# Edits to a minibinder against SdhE

The starting design was an 87-residue minibinder that set two helices against a largely helical surface of its target, the FAD assembly factor SdhE from Pseudomonadota.

Target sequence: MTEDQNASLDTRRKRLLYRANHRGTYENDLMIGGFVKARIAGMSEQELDEIEAVMEFPDAELADWLTGRKPIPAYADSPMLRRIREAALAGK

Starting binder sequence: SPKEEVRRIYGILEGALSAIMAPIYATIMALKKKIRENGGKATPEDAEALKLHKAMFQTELGKLRIVDRIKDNALRFLNGEPPLPPQ

Predicted starting complex, target first:
């Protein structure tokens, strides 16, 4: 997504994109930030809700889950979290 | 096998904590959605409930982290490995 495309996003999408790219850890900025940046313009309101839910988890847990170092526990399991993990692991 | 029993026993504990955490997390997300749909305005009641449920979630997550560490050390013991260093 270019800076011009970012400027055309609504306020909700702009806030979520900012949060996804400013997690403060290298792994999560790449995995979550990259995923969201590529897709956020086309996400439905329900998908935005799901991204917001994913971003409520602490960075340490997210990094472990998204890299595959630990399984996703039942309380955190969601289709969106699994999509992000699949995208992060697919670089092989 | 002993390792399978360790995983089974600690899986029961992990499952119990996850079952406690799931409704807390769901309540947090429901409150956040409600506040967002109200233009970002939280009633004092909803703001307090959100703060409370976030604290409850962190407490249960802390317990889960402890359970996971005990499980890992049990498995290390069965492998003849030293325990993980203290946090």
């Amino acid at each position: 997504m270019t800076e011009d495309q970012n400027a055309s996003l609504d306020t909700r999408r702009k806030r979520l994109l900012y949060r996804a790219n400013h997690r403060g850890t290298y792994e999560n900025d790449l995995m979550i930030g990259g995923f969201v940046k590529a897709r956020i313009a086309g996400m439905s309101e329900q998908e935005l809700d799901e991204i917001e839910a994913v971003m409520e988890f602490p960075d340490a847990e997210l990094a472990d889950w998204l890299t595959g170092r630990k399984p996703i526990p039942a309380y955190a399991d969601s289709p969106m979290l699994r999509r992000i993990r699949e995208a992060a692991l697919a670089g092989k | 096998s002993p390792k399978e029993e360790v995983r089974r026993i600690y899986g029961i504990l992990e499952g119990a904590l996850s079952a406690i955490m799931a409704p807390i997390y769901a309540t947090i997300m429901a409150l956040k959605k409600k506040i967002r749909e109200n233009g970002g305005k939280a009633t004092p009641e909803d703001a307090e409930a959100l703060k409370l449920h976030k604290a409850m979630f962190q407490t249960e997550l802390g317990k889960l982290r402890i359970v996971d560490r005990i499980k890992d050390n049990a498995l290390r013991f069965l492998n003849g490995e030293p325990p993980l260093p203290p946090q």

On binder helix 1, Ser18, Met21 and Ala22 gathered around target Tyr75, while Tyr25 hydrogen-bonded to the backbone of target Ala53. Farther along, binder Lys32, Lys33 and Arg36 faced the target's acidic Asp49, Glu52 and Glu56. Helix 2 covered the target loop residues Phe57 and Pro58 and also reached target Glu61 and Tyr75. All structures here were predicted, and the binding outcomes were computed from their interfaces rather than measured.

Each variant carried one binder edit and was compared with its parent, the best design up to that point.

Variant 1. The edit p.Ala22Leu enlarged a helix 1 residue that rested against target Tyr75. Predicted binding was greatly reduced. The binder could not be placed reliably, perhaps because leucine's particular shape fitted poorly beside the ring.

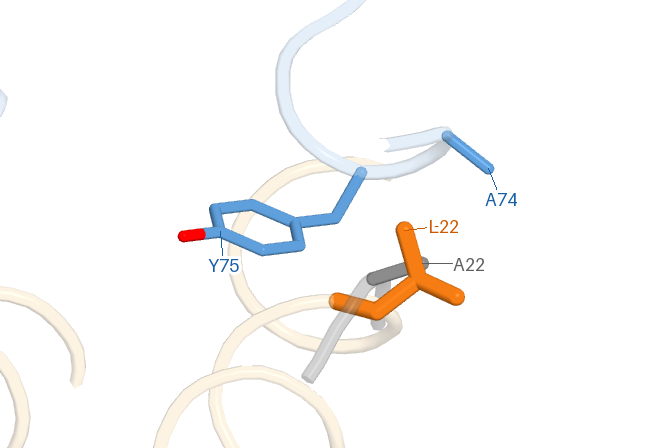
The edit p.Ala22Leu, with the old side chain in gray, the new one in orange, and target Ala74 and Tyr75 in blue. Here and below, any dashes link polar atoms that lie close in one sampled model; the description keeps to bonds found in a majority of the models.

Variant 2. In p.Arg36Val, valine replaced a helix 1 arginine that formed salt bridges with target Asp49 and Glu52 and lay against the like-charged target Arg12. The variant underperformed badly in silico. No dependable complex emerged, suggesting that the salt bridges outweighed any repulsion from the neighboring arginine.

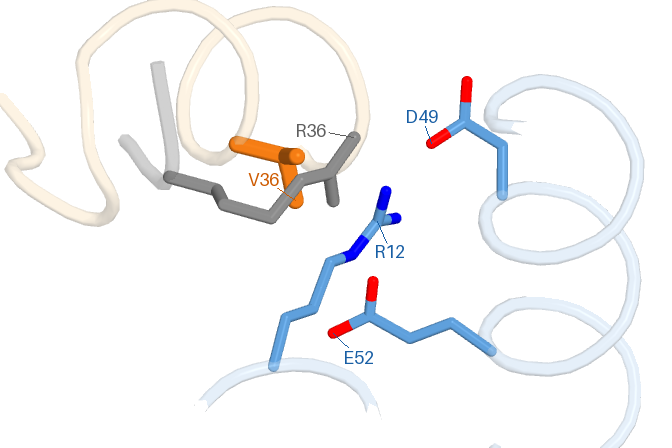
The edit p.Arg36Val beside target Arg12, Asp49 and Glu52.

Variant 3. On helix 2, p.Gln58Met changed a residue that only grazed target Pro58. Predicted binding was greatly improved, and this variant became the parent. Methionine packed against the proline, while binder Lys32 gained contact with target Glu52 and binder Lys54 formed a salt bridge with target Glu56. A flexible, nonpolar side chain probably suited the proline ring better than a polar amide did.

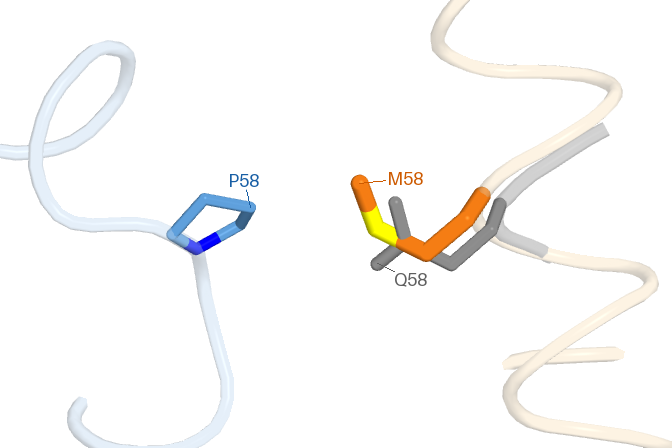
The edit p.Gln58Met beside target Pro58.

Variant 4. Binder Arg65, on helix 2, formed a salt bridge with target Glu61, and p.Arg65Lys exchanged it for another basic residue. The result was a large drop in predicted binding. The binder's placement became uncertain, possibly because lysine lacked the reach and hydrogen-bonding geometry of arginine's guanidinium group.

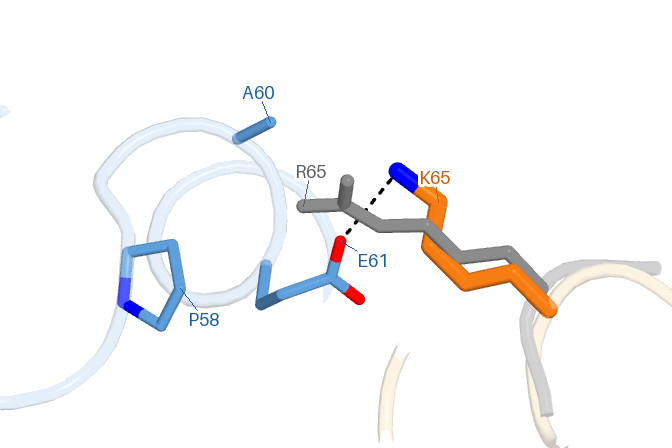
The edit p.Arg65Lys with target Pro58, Ala60 and Glu61.

Variant 5. At the same position, p.Arg65Glu reversed the charge paired with target Glu61. This variant underperformed the parent by a wide margin in silico. It had no convincing docked arrangement, consistent with a salt bridge giving way to repulsion between carboxylates.

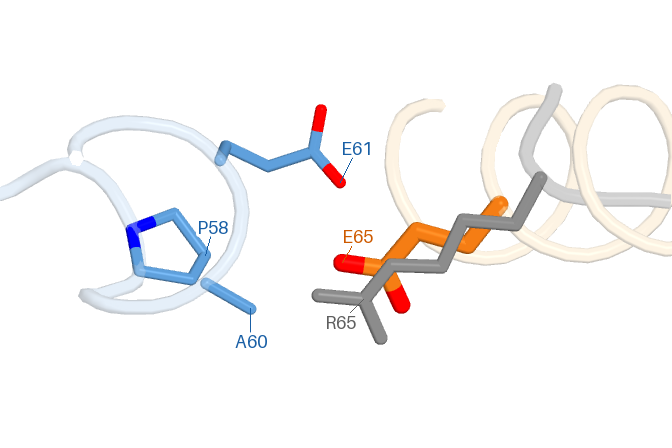
The edit p.Arg65Glu with target Pro58, Ala60 and Glu61.

Variant 6. The edit p.Lys32Arg altered a helix 1 lysine that formed a salt bridge with target Glu56, touched target Glu52 and sat near target Arg19. Predicted binding fell sharply. The new contacts could not be assigned with confidence, but a bulkier cation may have been harder to accommodate beside the target arginine.

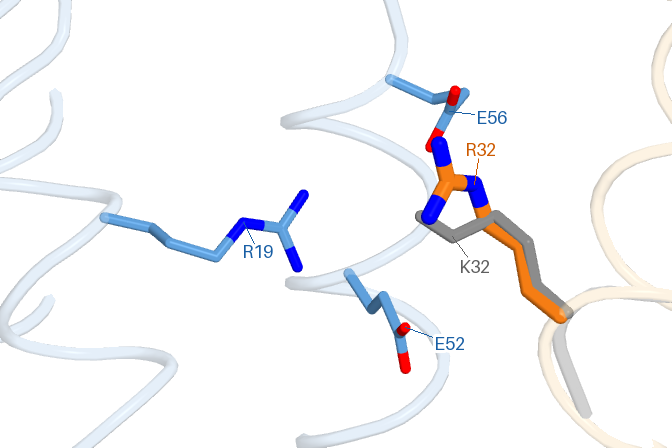
The p.Lys32Arg variant laid onto the parent's pose, with target Arg19, Glu52 and Glu56.

Variant 7. Binder Leu61 lay against target Pro58 and Glu61, and p.Leu61Ile put its isomer at this helix 2 position. In silico, the variant strongly underperformed. No reliable binding mode was found; branching closer to the backbone may have spoiled the fit over the proline.

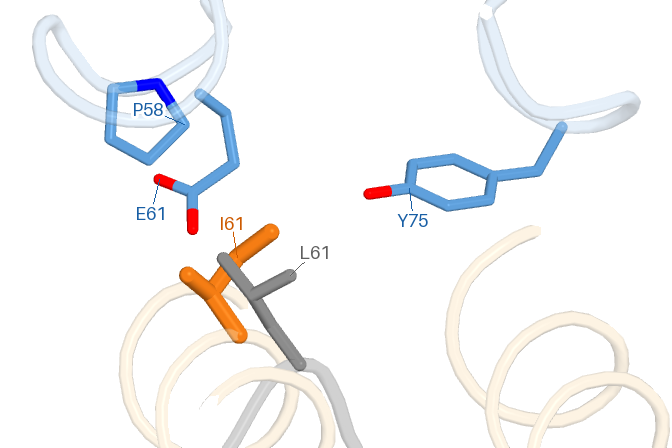
The edit p.Leu61Ile near target Pro58, Glu61 and Tyr75.

Variant 8. The opposite exchange, p.Ile28Leu, affected a helix 1 residue that touched target Glu56 in the parent. Predicted binding was reduced. Leucine made no consistent target contact, binder Tyr25 lost its packing against target Glu56, and binder Lys32 no longer lay close to target Glu52 or Arg19. Isoleucine's shape probably helped to organize this patch.

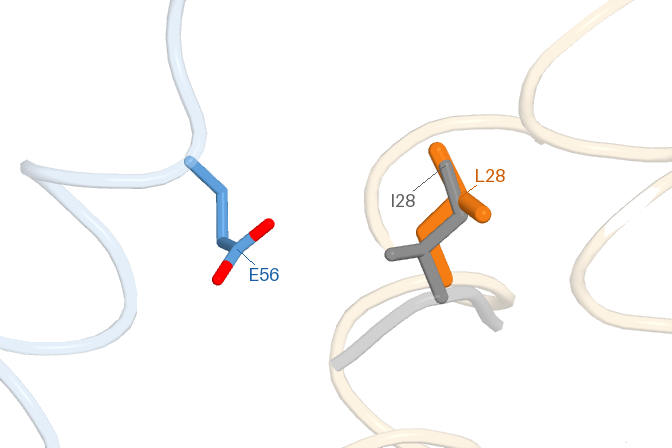
The edit p.Ile28Leu beside target Glu56.

Variant 9. With p.Met21Ile, a branched side chain replaced the helix 1 methionine lying against target Tyr75. Predicted binding was essentially unchanged, and the parent was kept. Isoleucine still touched the tyrosine. Binder Phe57 traded its contact with that ring for target Glu56, while binder Leu61 traded target Glu61 for the ring. The nonpolar cluster apparently could rearrange at little cost.

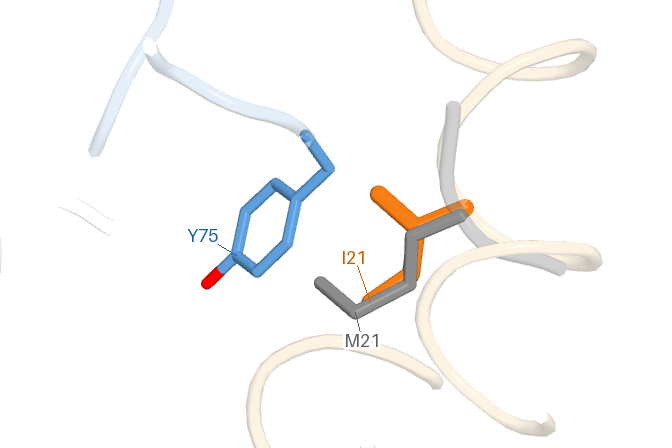
The edit p.Met21Ile beside target Tyr75.

Variant 10. The edit p.Phe57Leu removed a helix 2 aromatic ring that met the target's own Phe57 and Tyr75. The variant underperformed in silico. Leucine held no steady contact with the target, presumably because it was too small to span the space between those rings.

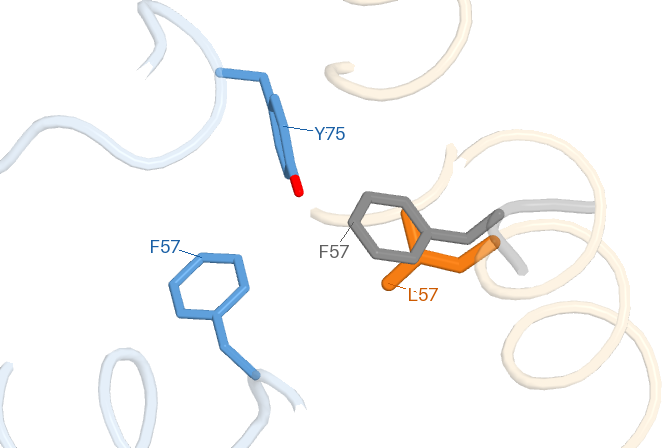
The binder edit p.Phe57Leu with target Phe57 and Tyr75.

Variant 11. In p.Arg36Lys, lysine replaced the arginine that bridged target Asp49 and Glu52 and touched target Arg12. Predicted binding was much reduced, and the modelled complex was unreliable. Positive charge alone seemed insufficient here, perhaps because engaging both carboxylates required the broad guanidinium group.

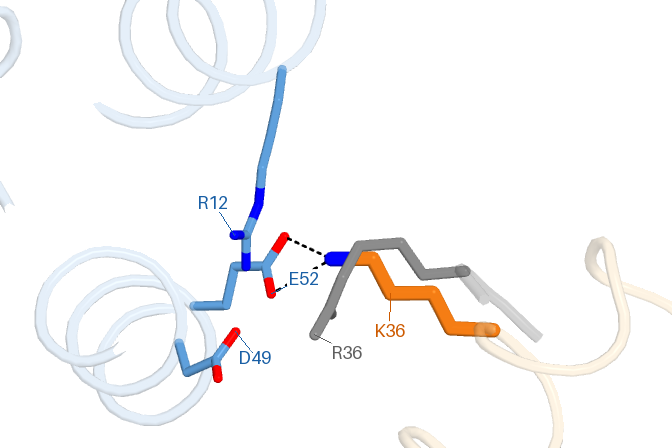
The edit p.Arg36Lys beside target Arg12, Asp49 and Glu52.

Variant 12. The edit p.Ala22Ile put a β-branched residue in place of the alanine against target Tyr75. The variant roughly matched the parent in silico and was not carried forward. Isoleucine kept the tyrosine contact, although binder Tyr25, Ile28 and Lys54 lost their interactions with target Glu56. The contrast with leucine in variant 1 suggested that shape mattered more than volume at this position.

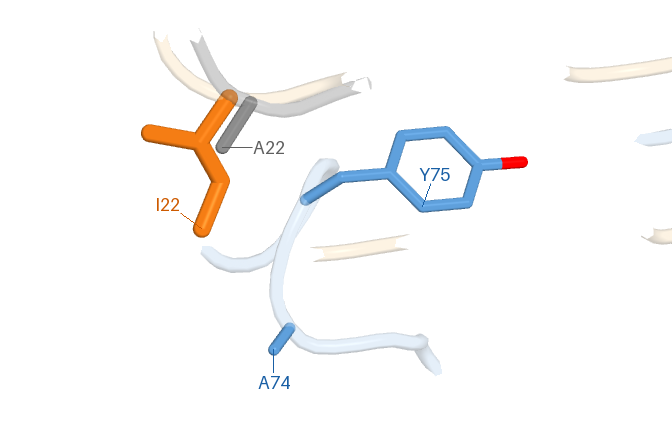
The edit p.Ala22Ile near target Ala74 and Tyr75.

Variant 13. With p.Arg65Met, a long, uncharged side chain replaced the salt-bridge partner of target Glu61. A large loss of predicted binding followed, with no trustworthy placement of the binder. Taken with the lysine and glutamate variants, this pointed to a need for both arginine's charge and its geometry.

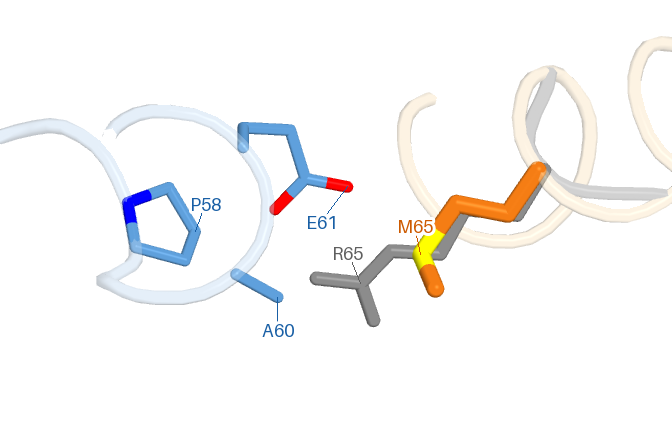
The p.Arg65Met variant laid onto the parent's pose, with target Pro58, Ala60 and Glu61.

Variant 14. Binder Met29, on helix 1, packed against target Ala53 and Glu56, and p.Met29Asp made it short and acidic. This variant underperformed severely in silico and had no well-defined interface. The likely cause was a carboxylate placed against a methyl group on an already acidic surface.

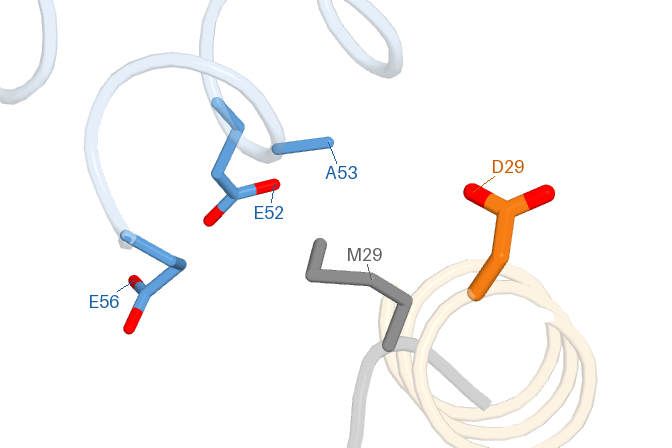
The edit p.Met29Asp with target Glu52, Ala53 and Glu56.

Variant 15. The edit p.Ile28Val trimmed one carbon from the side chain touching target Glu56. Relative to the parent, predicted binding was reduced. Like leucine, valine made no persistent target contact, so the position appeared to need isoleucine's length as well as its branching.

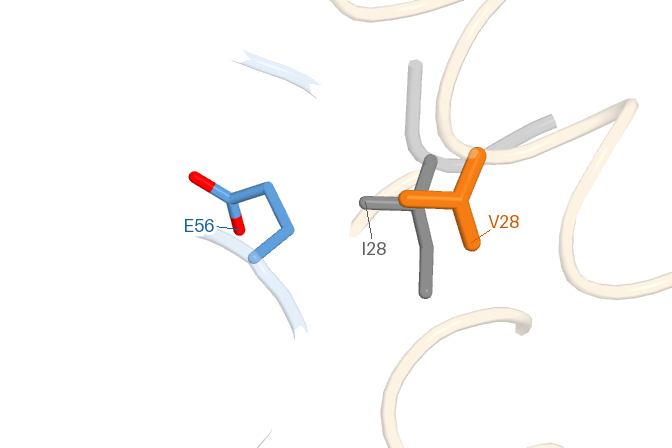
The edit p.Ile28Val beside target Glu56.

Variant 16. In p.Arg36Pro, proline took the place of the arginine that met target Arg12, Asp49 and Glu52. Predicted binding dropped steeply, and the binder's position was left in doubt. As with valine, the salt bridges could not form, and proline may also have distorted helix 1.

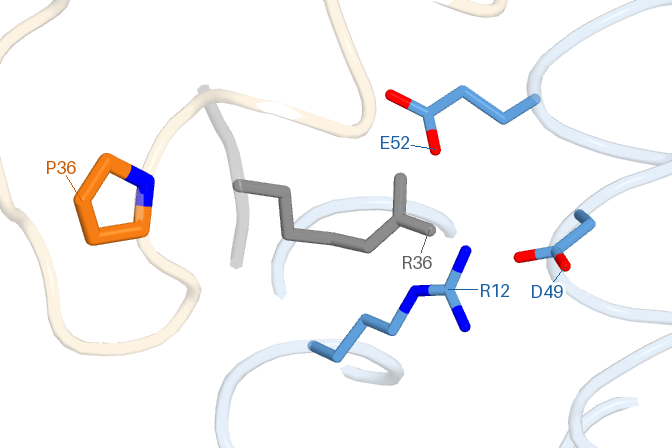
The p.Arg36Pro variant laid onto the parent's pose, with target Arg12, Asp49 and Glu52.

Variant 17. On helix 2, p.Leu64Ile reshaped a side chain that leaned on target Tyr75. Predicted binding was about the same, so the parent stayed. Isoleucine retained the contact, and binder Leu61 reached the tyrosine as binder Ala22 left it. Binder Met29 and Lys54 lost their interactions with target Glu56. Either isomer seemed able to supply enough nonpolar surface.

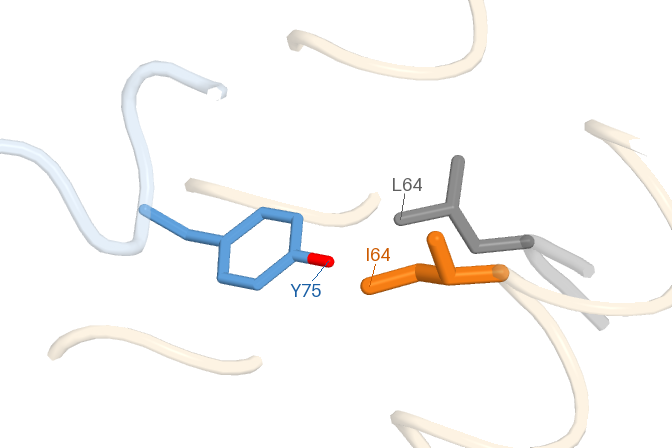
The edit p.Leu64Ile beside target Tyr75.

Variant 18. The edit p.Met21Asp introduced a charge where methionine covered target Tyr75. In silico, the variant fell far below the parent. No credible complex was obtained, and since isoleucine had been tolerated, the loss probably reflected the cost of burying a carboxylate in a nonpolar cluster.

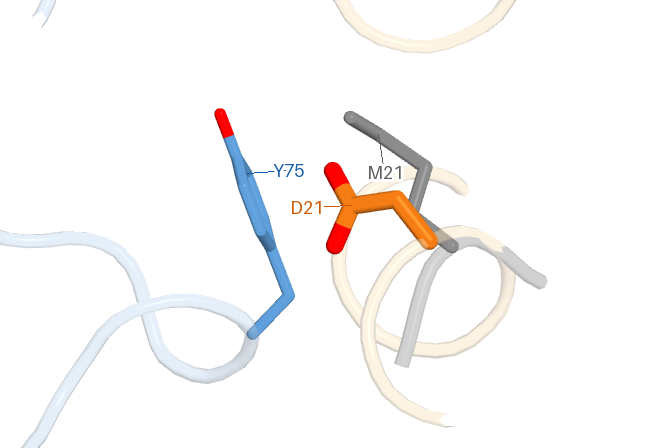
The p.Met21Asp variant laid onto the parent's pose, with target Tyr75.

Variant 19. With p.Met29Val, a compact nonpolar residue replaced the methionine against target Ala53 and Glu56. The variant outperformed the parent in silico, and the edit was kept. Valine touched only target Ala53. Binder Tyr25 and Lys54 lost their interactions with target Glu56, and binder Lys32 lost contact with target Glu52. These losses did not explain the gain, although a less flexible side chain may have cost less to immobilize.

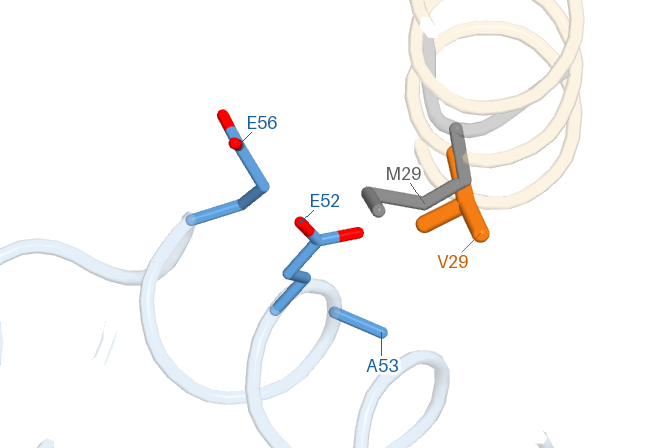
The edit p.Met29Val with target Glu52, Ala53 and Glu56.

The best design overall was variant 19, which carried p.Gln58Met and p.Met29Val. It far outperformed the starting design in silico, and its interface was predicted with confidence.

Final binder sequence: SPKEEVRRIYGILEGALSAIMAPIYATIVALKKKIRENGGKATPEDAEALKLHKAMFMTELGKLRIVDRIKDNALRFLNGEPPLPPQ

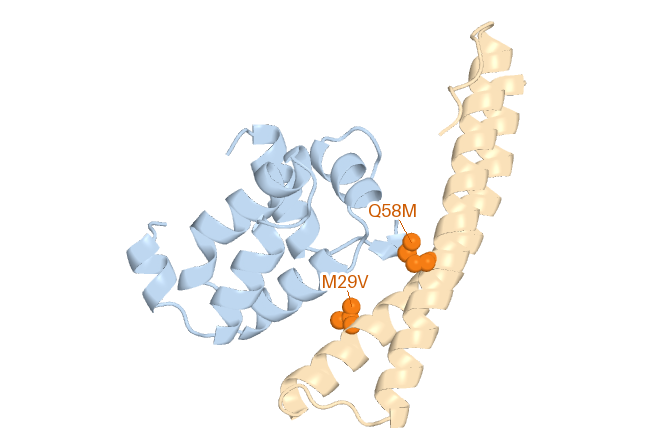
The whole final complex, with the target in pale blue, the binder in pale orange, and the edited binder side chains Val29 and Met58 as orange spheres.

Against this surface of SdhE, the predictions favored closely fitted nonpolar packing. Binder Ser18, Met21, Ala22 and Leu64 surrounded target Tyr75, with the serine also hydrogen-bonding to its backbone, and isoleucine was tolerated individually at binder positions 21, 22 and 64. The binder's aromatic Tyr25 and Phe57 met target Phe57. Elsewhere, the preferred binder residues were Met58 and Leu61 over target Pro58, Val29 against target Ala53, and Ile28 against target Glu56.

The predictions also favored particular basic residues opposite the target's acids: binder Arg36 for target Asp49 and Glu52, binder Lys32 for target Glu56, and binder Arg65 for target Glu61. They disfavored every replacement tried at those sites, even exchanges between lysine and arginine. Other binder choices to avoid, on the same computed evidence, were aspartate at 21 or 29, leucine at 22, 28 or 57, valine at 28, and isoleucine at 61.